# Lecture notes: a nanobody on the surface of a PqqD family protein

The target is a PqqD family protein from a Planctomycetaceae bacterium, and the binder is a nanobody of 117 residues. All structures here are computed models, and whether a change helped or hurt binding was likewise predicted by computation, never confirmed by measurement. Residues are counted sequentially along each chain shown, not by an antibody numbering scheme.

Target sequence: MSSATAAANASMVPSTQRPIPLERRNDLVVKRIEYKGISSYVIKDPVGLKYHRLQQEQYRTLELLDGVRSLDDIKTELQRLFPALHFTLPDVQHLITDFHNKGLV

Starting nanobody: QVQLQESGGGLVQPGGSLRLSCAASGSISSLDVNGWYRQAPGKQRELVAAIRSDGSTGYADSVKGRFTISRDNAKNTVYLQMNSLKPEDTAVYYCTALRLRGFELYWGQGTQVTVSS

Here is the predicted structure of the unmutated complex.
């Protein structure tokens, strides 16, 4: 097996530039709460009868899941919105996985 | 590695139906999301339908009530049943899959659907 073929099988086969087939659920009820200048978001899941509290950057990540944006698109927008925070691609992947596990997408 | 192959596209009259199939060359039981995108000439790709491993589904507003996504794990195949087709449904349709562990995103090569009289 040639070295070129082995490199082509790298774990990065799926493109970070491809659209992600996940969207924020449209039946979630969202209320913004501001306390001492800090915004947080309470998400009511009417099907699961559960509440989730998200920090502003977590909530913005959920909003960016629209079936159109790629992983790179989401990371770029988060960096623009929150320049004091450093987001890596694994950070964004972890957030998306958490949303999926919570049933928010 | 998963490879996806679409089939079932073609030319159909308005009001007609088509069923698209997406055969996978690996087990689809480990995939968290399967979906269908479409892209019409001059337009951005749009997510048309998605199905999750728990069987829950989502649809674009433009296709709700007309399109149905389904998944057959035994056949490693995802389907898109398209009813009441309109000229604006004309597009290349791509099946996709996402494994969240490792964030592996797979796409097929696309199949053309043309709705015209």
């Amino acid at each position: 097996m040639s070295s070129a073929t082995a490199a082509a099988n790298a774990s990065m086969v799926p493109s970070t530039q491809r659209p992600i087939p996940l969207e924020r659920r449209n039946d979630l009820v969202v209320k913004r709460i501001e306390y001492k200048g800090i915004s947080s978001y309470v998400i009511k899941d009417p099907v699961g009868l559960k509440y989730h509290r998200l920090q502003q950057e977590q909530y913005r990540t959920l909003e960016l899941l629209d079936g159109v944006r790629s992983l790179d698109d989401i990371k770029t927008e988060l960096q623009r919105l929150f320049p004091a925070l450093h987001f890596t691609l694994p950070d964004v992947q972890h957030l998306i996985t958490d949303f999926h596990n919570k049933g928010l997408v | 590695q998963v490879q996806l192959q679409e089939s079932g596209g073609g030319l159909v009259q308005p009001g007609g139906s088509l069923r698209l199939s997406c055969a996978a060359s690996g087990s689809i039981s480990s995939l968290d999301v399967n979906g269908w995108y479409r892209q019409a000439p001059g337009k951005q790709r749009e997510l048309v339908a998605a199905i999750r491993s728990d069987g829950s589904t989502g649809y674009a507003d433009s296709v709700k009530g007309r399109f149905t996504i389904s998944r057959d794990n035994a056949k490693n195949t995802v389907y898109l049943q398209m009813n009441s087709l309109k000229p604006e449904d004309t597009a290349v349709y791509y099946c996709t899959a996402l494994r969240l562990r490792g964030f592996e995103l797979y796409w097929g090569q696309g199949t053309q659907v043309t709705v015209s009289s």

The nanobody covers a largely greasy patch of the target. At its center is the loop Arg18 to Glu23, rich in proline, isoleucine and leucine. Beside it lie Leu71 and one face of a helix carrying Gln93, Ile96, Thr97 and His100, with Gly67 and Val105 at the margins. In the starting model, the binder's third loop (CDR3) supplied most of the contact. Its Phe103 sat against Ile20, Leu71, Gln93 and Ile96, its Leu98 against Pro21 and Leu22, its Leu100 against His100, and its Leu105 against Arg18 and Pro21. Val33 in CDR1 and the framework residues Tyr37, Leu47 and Trp107 lined the proline-rich loop, and Arg52 in CDR2 hydrogen-bonded to the backbone of Val105. Each variant below was built on the working design, meaning the best design up to that point.

**Variant 1.** The substitutions were D32R in CDR1 and F103S in CDR3. Asp32 only grazed the target's His100, whereas Phe103 filled the greasy pocket described above. Together, D32R and F103S were predicted to render the binder far less sticky toward the target, and the working design was kept. The model gave no trustworthy placement, so no new contacts can be read. A small polar serine probably cannot replace an aromatic ring among Ile20, Leu71 and Ile96, though D32R may have contributed.

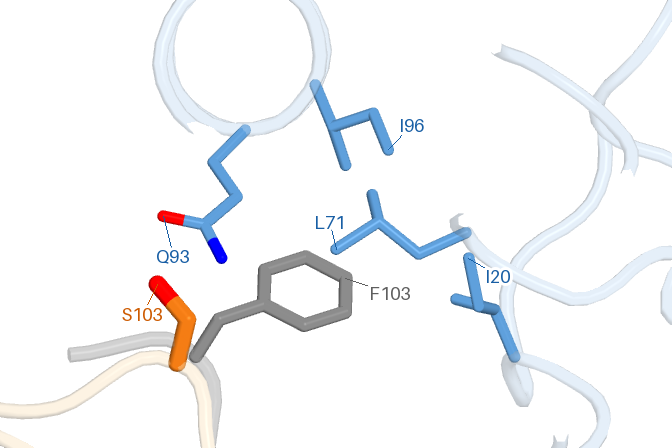
Close-up of F103S laid onto the earlier design's pose, with the old side chain in gray, the new one in orange and the target's Ile20, Leu71, Gln93 and Ile96 in blue. These views use one predicted model apiece and draw its polar contacts as dashes; some don't hold up in repeat predictions, and the text doesn't count them.

**Variant 2.** The substitution was G58R in CDR2, where Gly58 had no steady contact with the target. Relative to the working design, G58R was predicted to make a far better binder, and it was carried forward. Arg58 came only lightly against the target's Glu23. Elsewhere, the backbones of Leu100 and Leu105 gained hydrogen bonds to Gln93 and Ser15, and Phe103 now also touched Ser15. Opposite charges on Arg58 and Glu23 may help, but so light a contact hardly explains the whole gain.

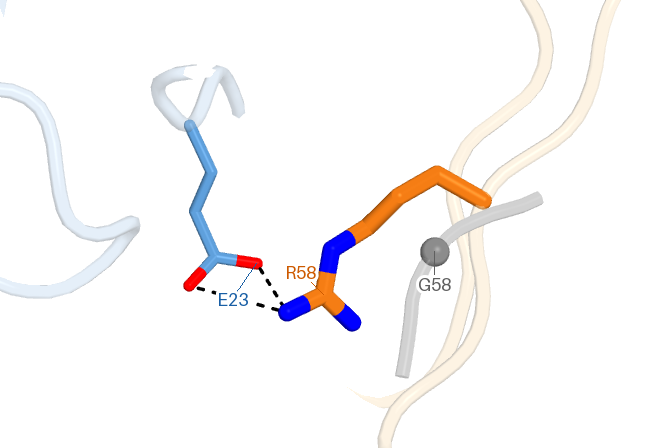
Close-up of G58R beside the target's Glu23.

**Variant 3.** The substitutions were L100I and F103M, both in CDR3. Leu100 lay on Thr97 and His100, with its backbone hydrogen-bonded to Gln93; Phe103 touched Ser15, Ile20, Leu71 and Gln93. Computationally, the binder carrying both bound far less favorably than the working design, which was retained. Ile100 still covered Thr97 and His100 but lost the bond to Gln93. Met103 reached Ile20, Gln93 and Ile96 but not Ser15 or Leu71, and the backbone bond from Leu105 to Ser15 disappeared. Methionine is greasy but not aromatic, which may matter here; the pair cannot be separated.

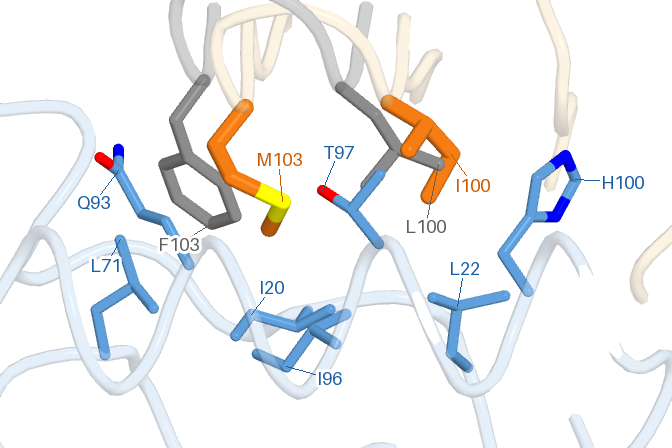
Close-up of F103M and L100I near the target's Ile20, Leu71, Gln93, Ile96, Thr97 and His100.

**Variant 4.** The single substitution was L98G in CDR3. Leu98 rested on the target's Pro21 and Leu22. If one word had to sum up the prediction for L98G, it would be "worse", and by a large margin, so Leu98 stayed. The modelled complex was too uncertain to show what replaced the old contacts. Glycine has no side chain with which to cover two greasy residues, the likely reason for the loss.

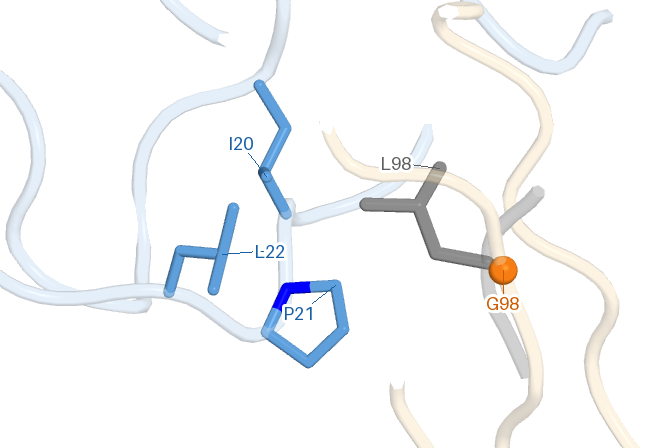
Close-up of L98G laid onto the earlier design's pose, near the target's Ile20, Pro21 and Leu22.

**Variant 5.** The substitutions were L100S and E104L, again in CDR3. Leu100 covered Thr97 and His100 and held Gln93 through its backbone, while Glu104 only brushed Ser15. The resulting binder was predicted to be a much looser one than the working design, which stood unchanged. No dependable interface emerged from the model. Serine is smaller and more polar than leucine, so lost greasy cover at position 100 is a plausible cause, but E104L was not tested apart from it.

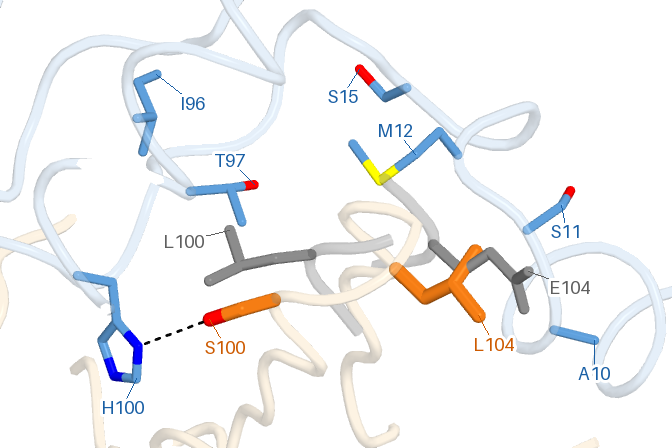
Close-up of L100S and E104L near the target's Ser11, Ser15, Ile96, Thr97 and His100.

**Variant 6.** The substitutions were L98R and L105I. Leu98 sat on Pro21 and Leu22. Leu105 lay against Ser15, Arg18, Ile20 and Pro21, with backbone hydrogen bonds to Ser15 and Arg18. This pair was predicted to render the binder far less sticky toward the target, and neither substitution was kept. The new contacts could not be placed with confidence. A charged arginine is a poor match for the greasy surface under position 98, which may account for much of the loss, although L105I came with it.

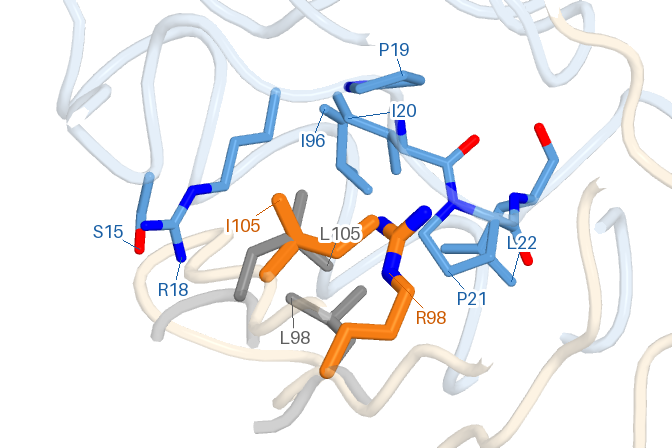
Close-up of L105I and L98R laid onto the earlier design's pose, near the target's Ser15, Arg18, Ile20, Pro21 and Leu22.

**Variant 7.** The substitutions were L98F and L100I, at two positions already described: Leu98 on Pro21 and Leu22, Leu100 on Thr97 and His100 with its backbone bond to Gln93. Relative to the working design, the pair was predicted to make a poorer binder, and the working design remained. Phe98 kept both of its predecessor's contacts, and Ile100 kept Thr97 and His100 but again lacked the bond to Gln93. Arg52 gained a hydrogen bond to His100 and Phe103 reached Ile96, while Val33 lost Leu22 and Phe103 lost Ser15. The missing backbone bond may be part of the cost, but the two substitutions were not separated.

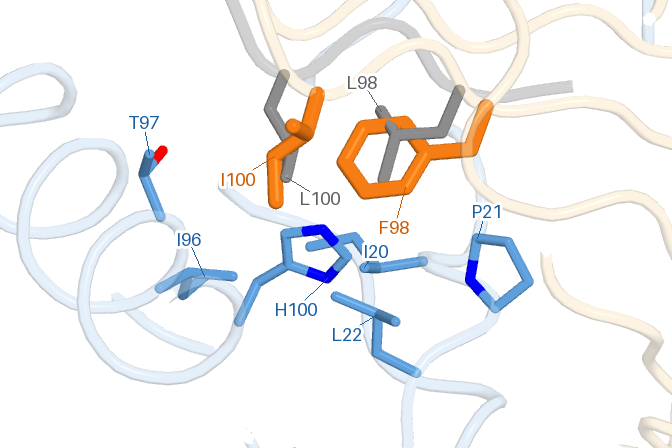
Close-up of L100I and L98F near the target's Pro21, Leu22, Ile96, Thr97 and His100.

**Variant 8.** The substitutions were T96H and G102L in CDR3. Thr96 lightly touched Pro21, and Gly102 lightly touched Gln93. Computationally, this binder compared very unfavorably with the working design, which was kept. His96 settled on Pro21, but Leu102 had no steady contact. Leu100 lost its backbone bond to Gln93, and Phe103 and Leu105 both came away from Ser15, though Phe103 gained Ile96. Two bulkier side chains may have disturbed the loop; which one mattered is unknown.

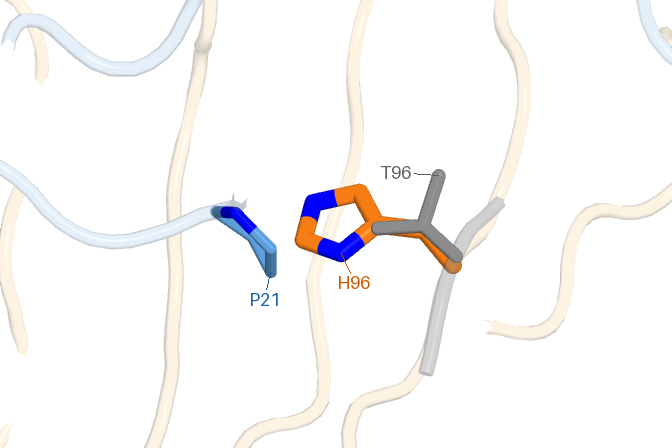
Close-up of T96H near the target's Pro21.

**Variant 9.** The substitutions were F103W and L105N. Phe103 touched Ser15, Ile20, Leu71 and Gln93; Leu105 touched Ser15, Arg18, Ile20 and Pro21 and made backbone bonds to Ser15 and Arg18. In a word, the prediction for the pair was "better", and both were carried forward. Trp103 kept all the earlier contacts, added Thr16 and Ile96, and hydrogen-bonded through its side chain to the backbone of Ser15. Asn105 kept its backbone bonds and added side-chain bonds to the backbone of Arg18 and Pro19, while giving up Ile20 and Pro21. Tryptophan's larger aromatic surface suits the pocket, but this variant alone does not divide the credit.

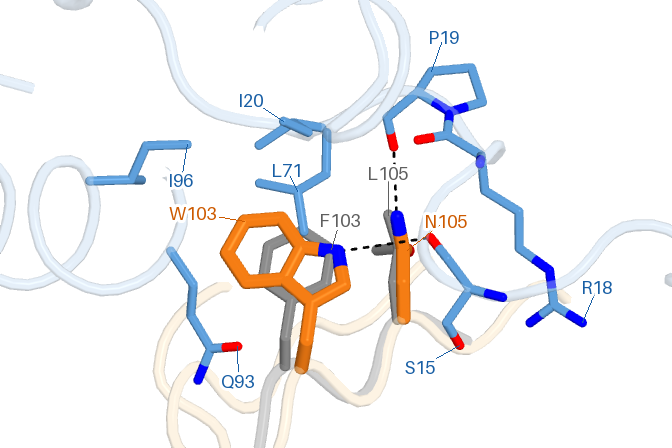
Close-up of F103W and L105N near the target's Ser15, Arg18, Pro19, Ile20, Leu71, Gln93 and Ile96.

**Variant 10.** The substitutions were V33F in CDR1 and G102A in CDR3. Val33 lay on Pro21 and Leu22, and Gly102 lightly touched Gln93. The result was predicted to be a far looser binder than the working design, so neither was adopted. Phe33 and Ala102 kept their predecessors' contacts. Nearby, however, Tyr37 lost Pro19 and its hydrogen bonds to the backbone of Ile20 and Gly67, bonding to Glu23 instead. Arg58 gained a bond to the backbone of Glu23, and Thr96 moved onto Pro21. The larger phenylalanine may have crowded its neighbors, but the test was a joint one.

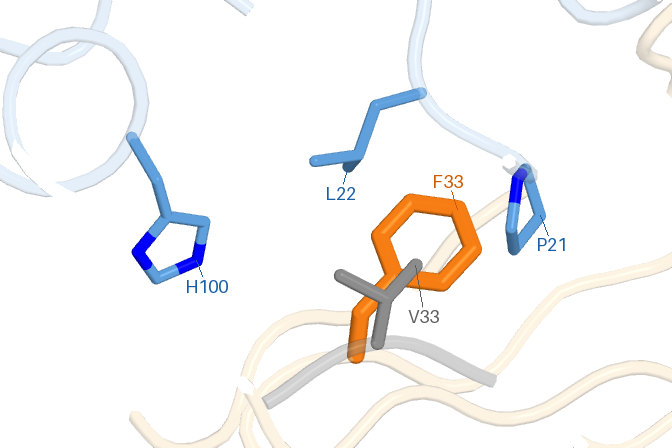
Close-up of V33F near the target's Pro21, Leu22 and His100.

**Variant 11.** The substitution was N105L, returning the starting residue while Trp103 stayed in place. Asn105 held Ser15 and Arg18 through its backbone and the backbone of Arg18 and Pro19 through its side chain. N105L was predicted to leave the binder about as sticky toward the target as before, and Asn105 was retained. Leu105 kept the backbone bonds, lost the side-chain ones, and regained Ile20 and Pro21. Greasy contact and polar bonding seem to trade evenly here. By inference, most of the previous gain at these two positions came from F103W.

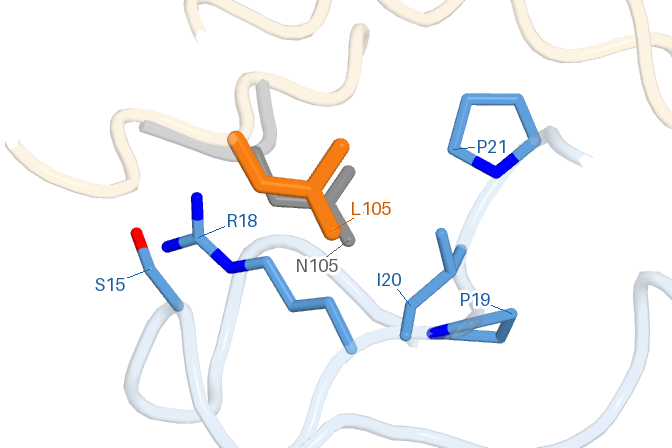
Close-up of N105L near the target's Ser15, Arg18, Pro19, Ile20 and Pro21.

**Variant 12.** The substitutions were D32G and N105P. Asp32 grazed His100, and Asn105 made the bonds to Ser15, Arg18 and Pro19 just described. Relative to the working design, the pair was predicted to make a much poorer binder, and it was set aside. The model offered no reliable contacts. Since leucine managed without asparagine's side-chain bonds, their loss alone is a weak explanation; proline's rigidity, where the backbone itself bonds to the target, is a likelier one. D32G remains a possible contributor.

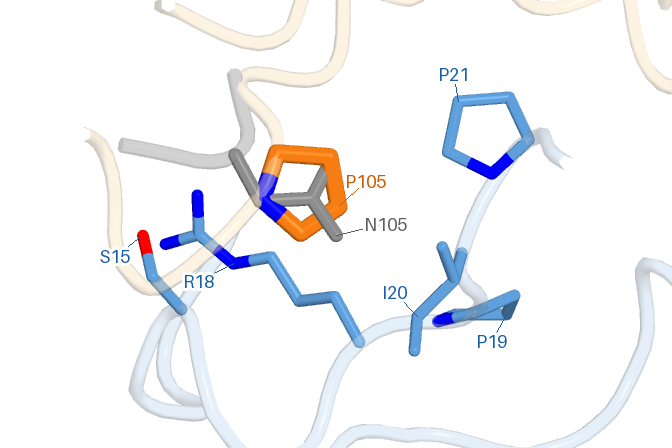
Close-up of N105P laid onto the earlier design's pose, near the target's Ser15, Arg18, Pro19, Ile20 and Pro21.

**Variant 13.** The substitution was L31M in CDR1, where Leu31 had no steady contact with the target. Computationally, the variant bound comparably to the working design, which was left as it was. Met31 made no steady contact either, though Leu98 now also touched Leu22. Exchanging one greasy side chain for another away from the interface would be expected to change little.

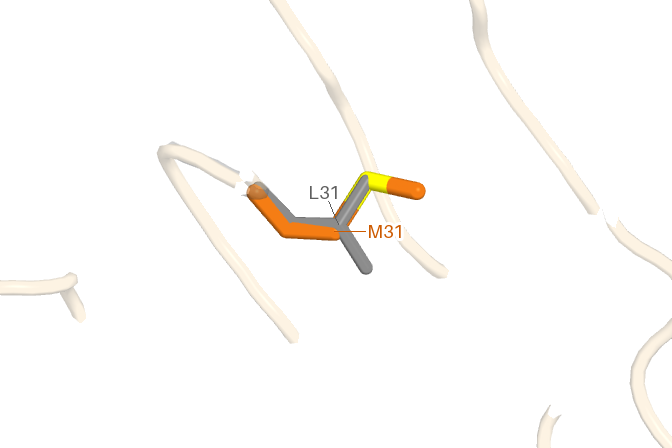
Close-up of L31M, with no target residue near enough to be drawn.

**Variant 14.** The substitutions were A50D in CDR2 and Y106L in CDR3. Ala50 skimmed Pro21, and Tyr106 skimmed Arg18. One word for the predicted effect would be "neutral", and neither was carried forward. Asp50 lost its touch on Pro21, while Leu106 still skimmed Arg18. Arg58 gained bonds to the backbone of Glu23 and Arg24, and Thr96 moved onto Pro21; Val33 lost Pro21, and Tyr37 lost Pro19 and its bond to Ile20. These gains and losses may roughly cancel.

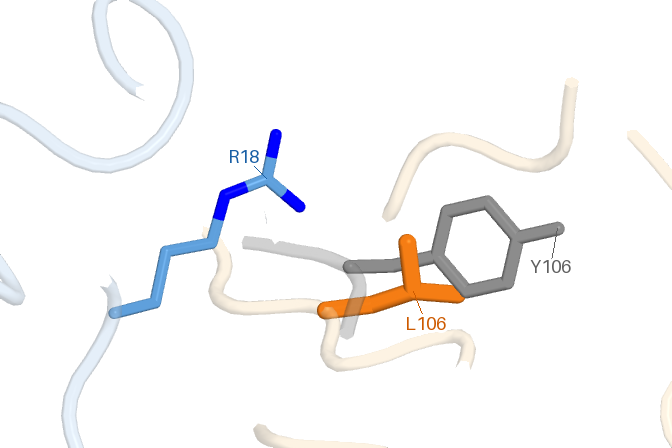
Close-up of Y106L near the target's Arg18.

**Variant 15.** The substitutions were R52G, L100S and N105F. Arg52 lay on His100 and Val105 and bonded to the backbone of Val105. Leu100 covered Thr97 and His100 with its backbone on Gln93, and Asn105 bonded to Ser15, Arg18 and Pro19. The resulting binder was predicted to be much looser than the working design, which was kept. No reliable new interface could be read. Glycine removes arginine's side-chain contacts and serine shrinks leucine's greasy cover, so either could hurt; the three effects cannot be divided.

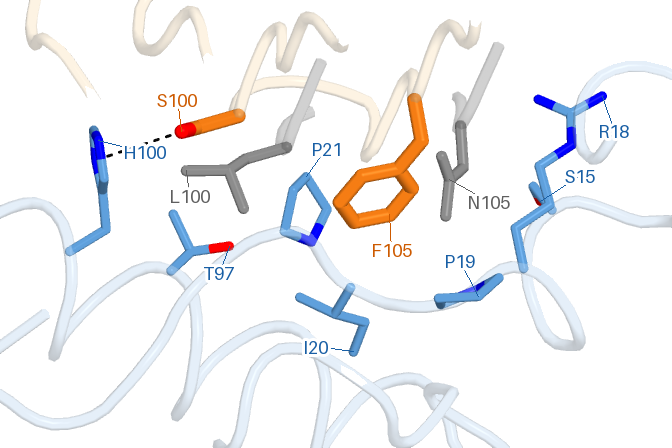
Close-up of N105F and L100S near the target's Ser15, Arg18, Pro19, Ile20, Pro21, Thr97 and His100.

**Variant 16.** The substitutions were T96L, L98I and N105K, all in CDR3. Thr96 skimmed Pro21, Leu98 rested on it, and Asn105 held Ser15, Arg18 and Pro19. The trio was predicted to render the binder far less sticky toward the target, and none was kept. Again the model gave no dependable placement. Lysine would bring a positive charge near the target's Arg18, a plausible source of repulsion, but the other two changes may share the blame.

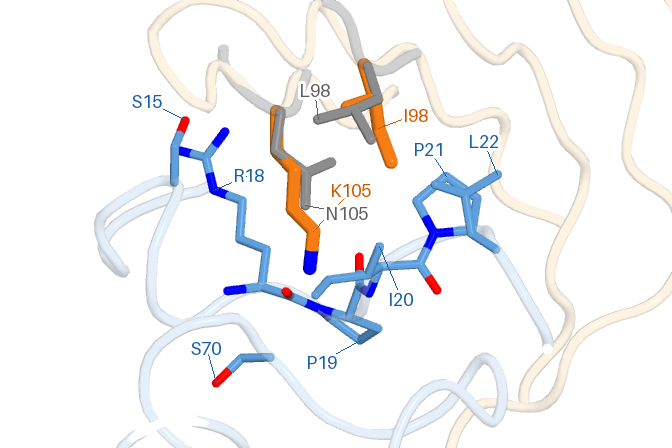
Close-up of N105K and L98I laid onto the earlier design's pose, near the target's Ser15, Arg18, Pro19, Ile20, Pro21 and Leu22.

**Variant 17.** The substitutions were L31M, S56I in CDR2 and E104D in CDR3. Leu31 and Ser56 had no steady contact with the target, and Glu104 only brushed Ser15. Relative to the working design, the trio was predicted to make a better binder, and all three were carried forward. Met31 and Ile56 still made no steady contact, and Asp104, with the same charge on a shorter side chain, still brushed Ser15. The one gain was a hydrogen bond from Arg52 to the backbone of His100. L31M had been neutral alone, and the contacts do not show which change, or combination, was responsible.

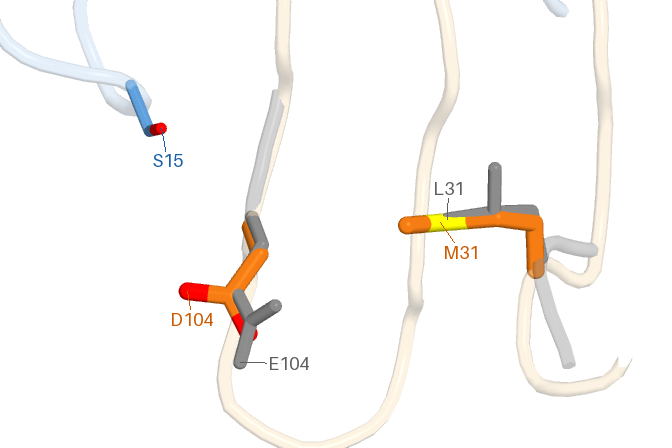
Close-up of E104D and L31M near the target's Ser15.

**Variant 18.** The substitution was G102S in CDR3, where Gly102 lightly touched Gln93. Computationally, the variant bound comparably to the working design, and Gly102 was kept. Ser102 touched Gln93 just as lightly, while the backbone of neighboring Arg101 gained a hydrogen bond to Gln93. That extra bond brought no predicted benefit, and the contacts do not say why.

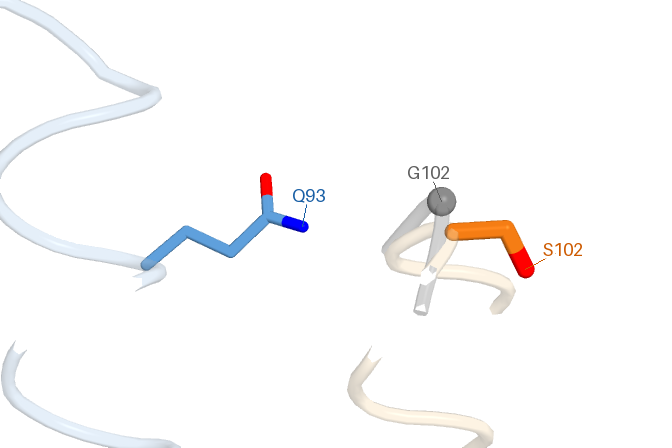
Close-up of G102S near the target's Gln93.

The best design overall is therefore the one that took on L31M, S56I and E104D, on top of G58R, F103W and L105N. It is predicted to bind far better than the starting nanobody, through a confidently modelled interface. In it, Arg58 lies on the target's Arg25, despite their like charges, and bonds to the backbone of Val105, so attraction to Glu23 is not the whole story of G58R.

Final design: QVQLQESGGGLVQPGGSLRLSCAASGSISSMDVNGWYRQAPGKQRELVAAIRSDGITRYADSVKGRFTISRDNAKNTVYLQMNSLKPEDTAVYYCTALRLRGWDNYWGQGTQVTVSS

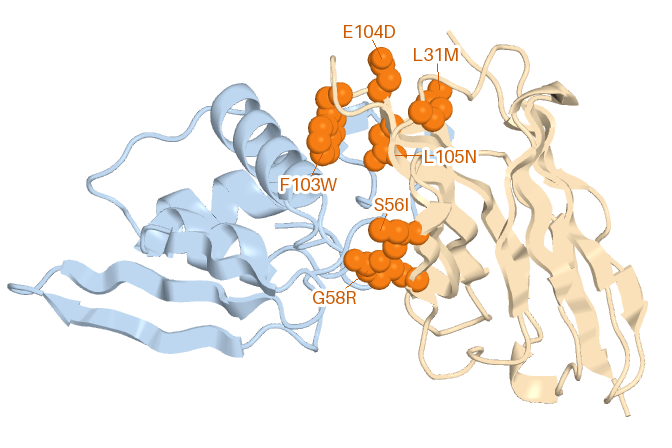
The whole final complex, with the target in pale blue, the binder in pale orange and the side chains that differ from the start as orange spheres.

What does this target want from a binder? The predictions favor a large aromatic side chain at position 103, set among Ser15, Ile20, Leu71, Gln93 and Ile96, with tryptophan ahead of phenylalanine; serine and methionine appeared only in losing combinations. Position 98 needs a greasy side chain over Pro21 and Leu22. Glycine failed there on its own, and arginine, isoleucine and phenylalanine each failed in company, so leucine is the safest choice. Leucine is also favored at position 100, over Thr97 and His100, although isoleucine and serine were never tried there alone. Position 105 accepts either asparagine or leucine beside Ser15 and Arg18, while proline, lysine, phenylalanine and isoleucine are suspect without being individually condemned. Arginine is clearly favored over glycine at position 58, and Arg52 is worth keeping for its bonds to the backbone of His100 and Val105. Val33 and Tyr37 complete the cover over the proline-rich loop, and a larger residue at 33 is a risk. At position 102, glycine and serine look equivalent, while leucine is doubtful. Above all, the predictions advise against trading greasy cover for small or charged side chains at the center of this patch, and against judging any substitution by its contacts alone.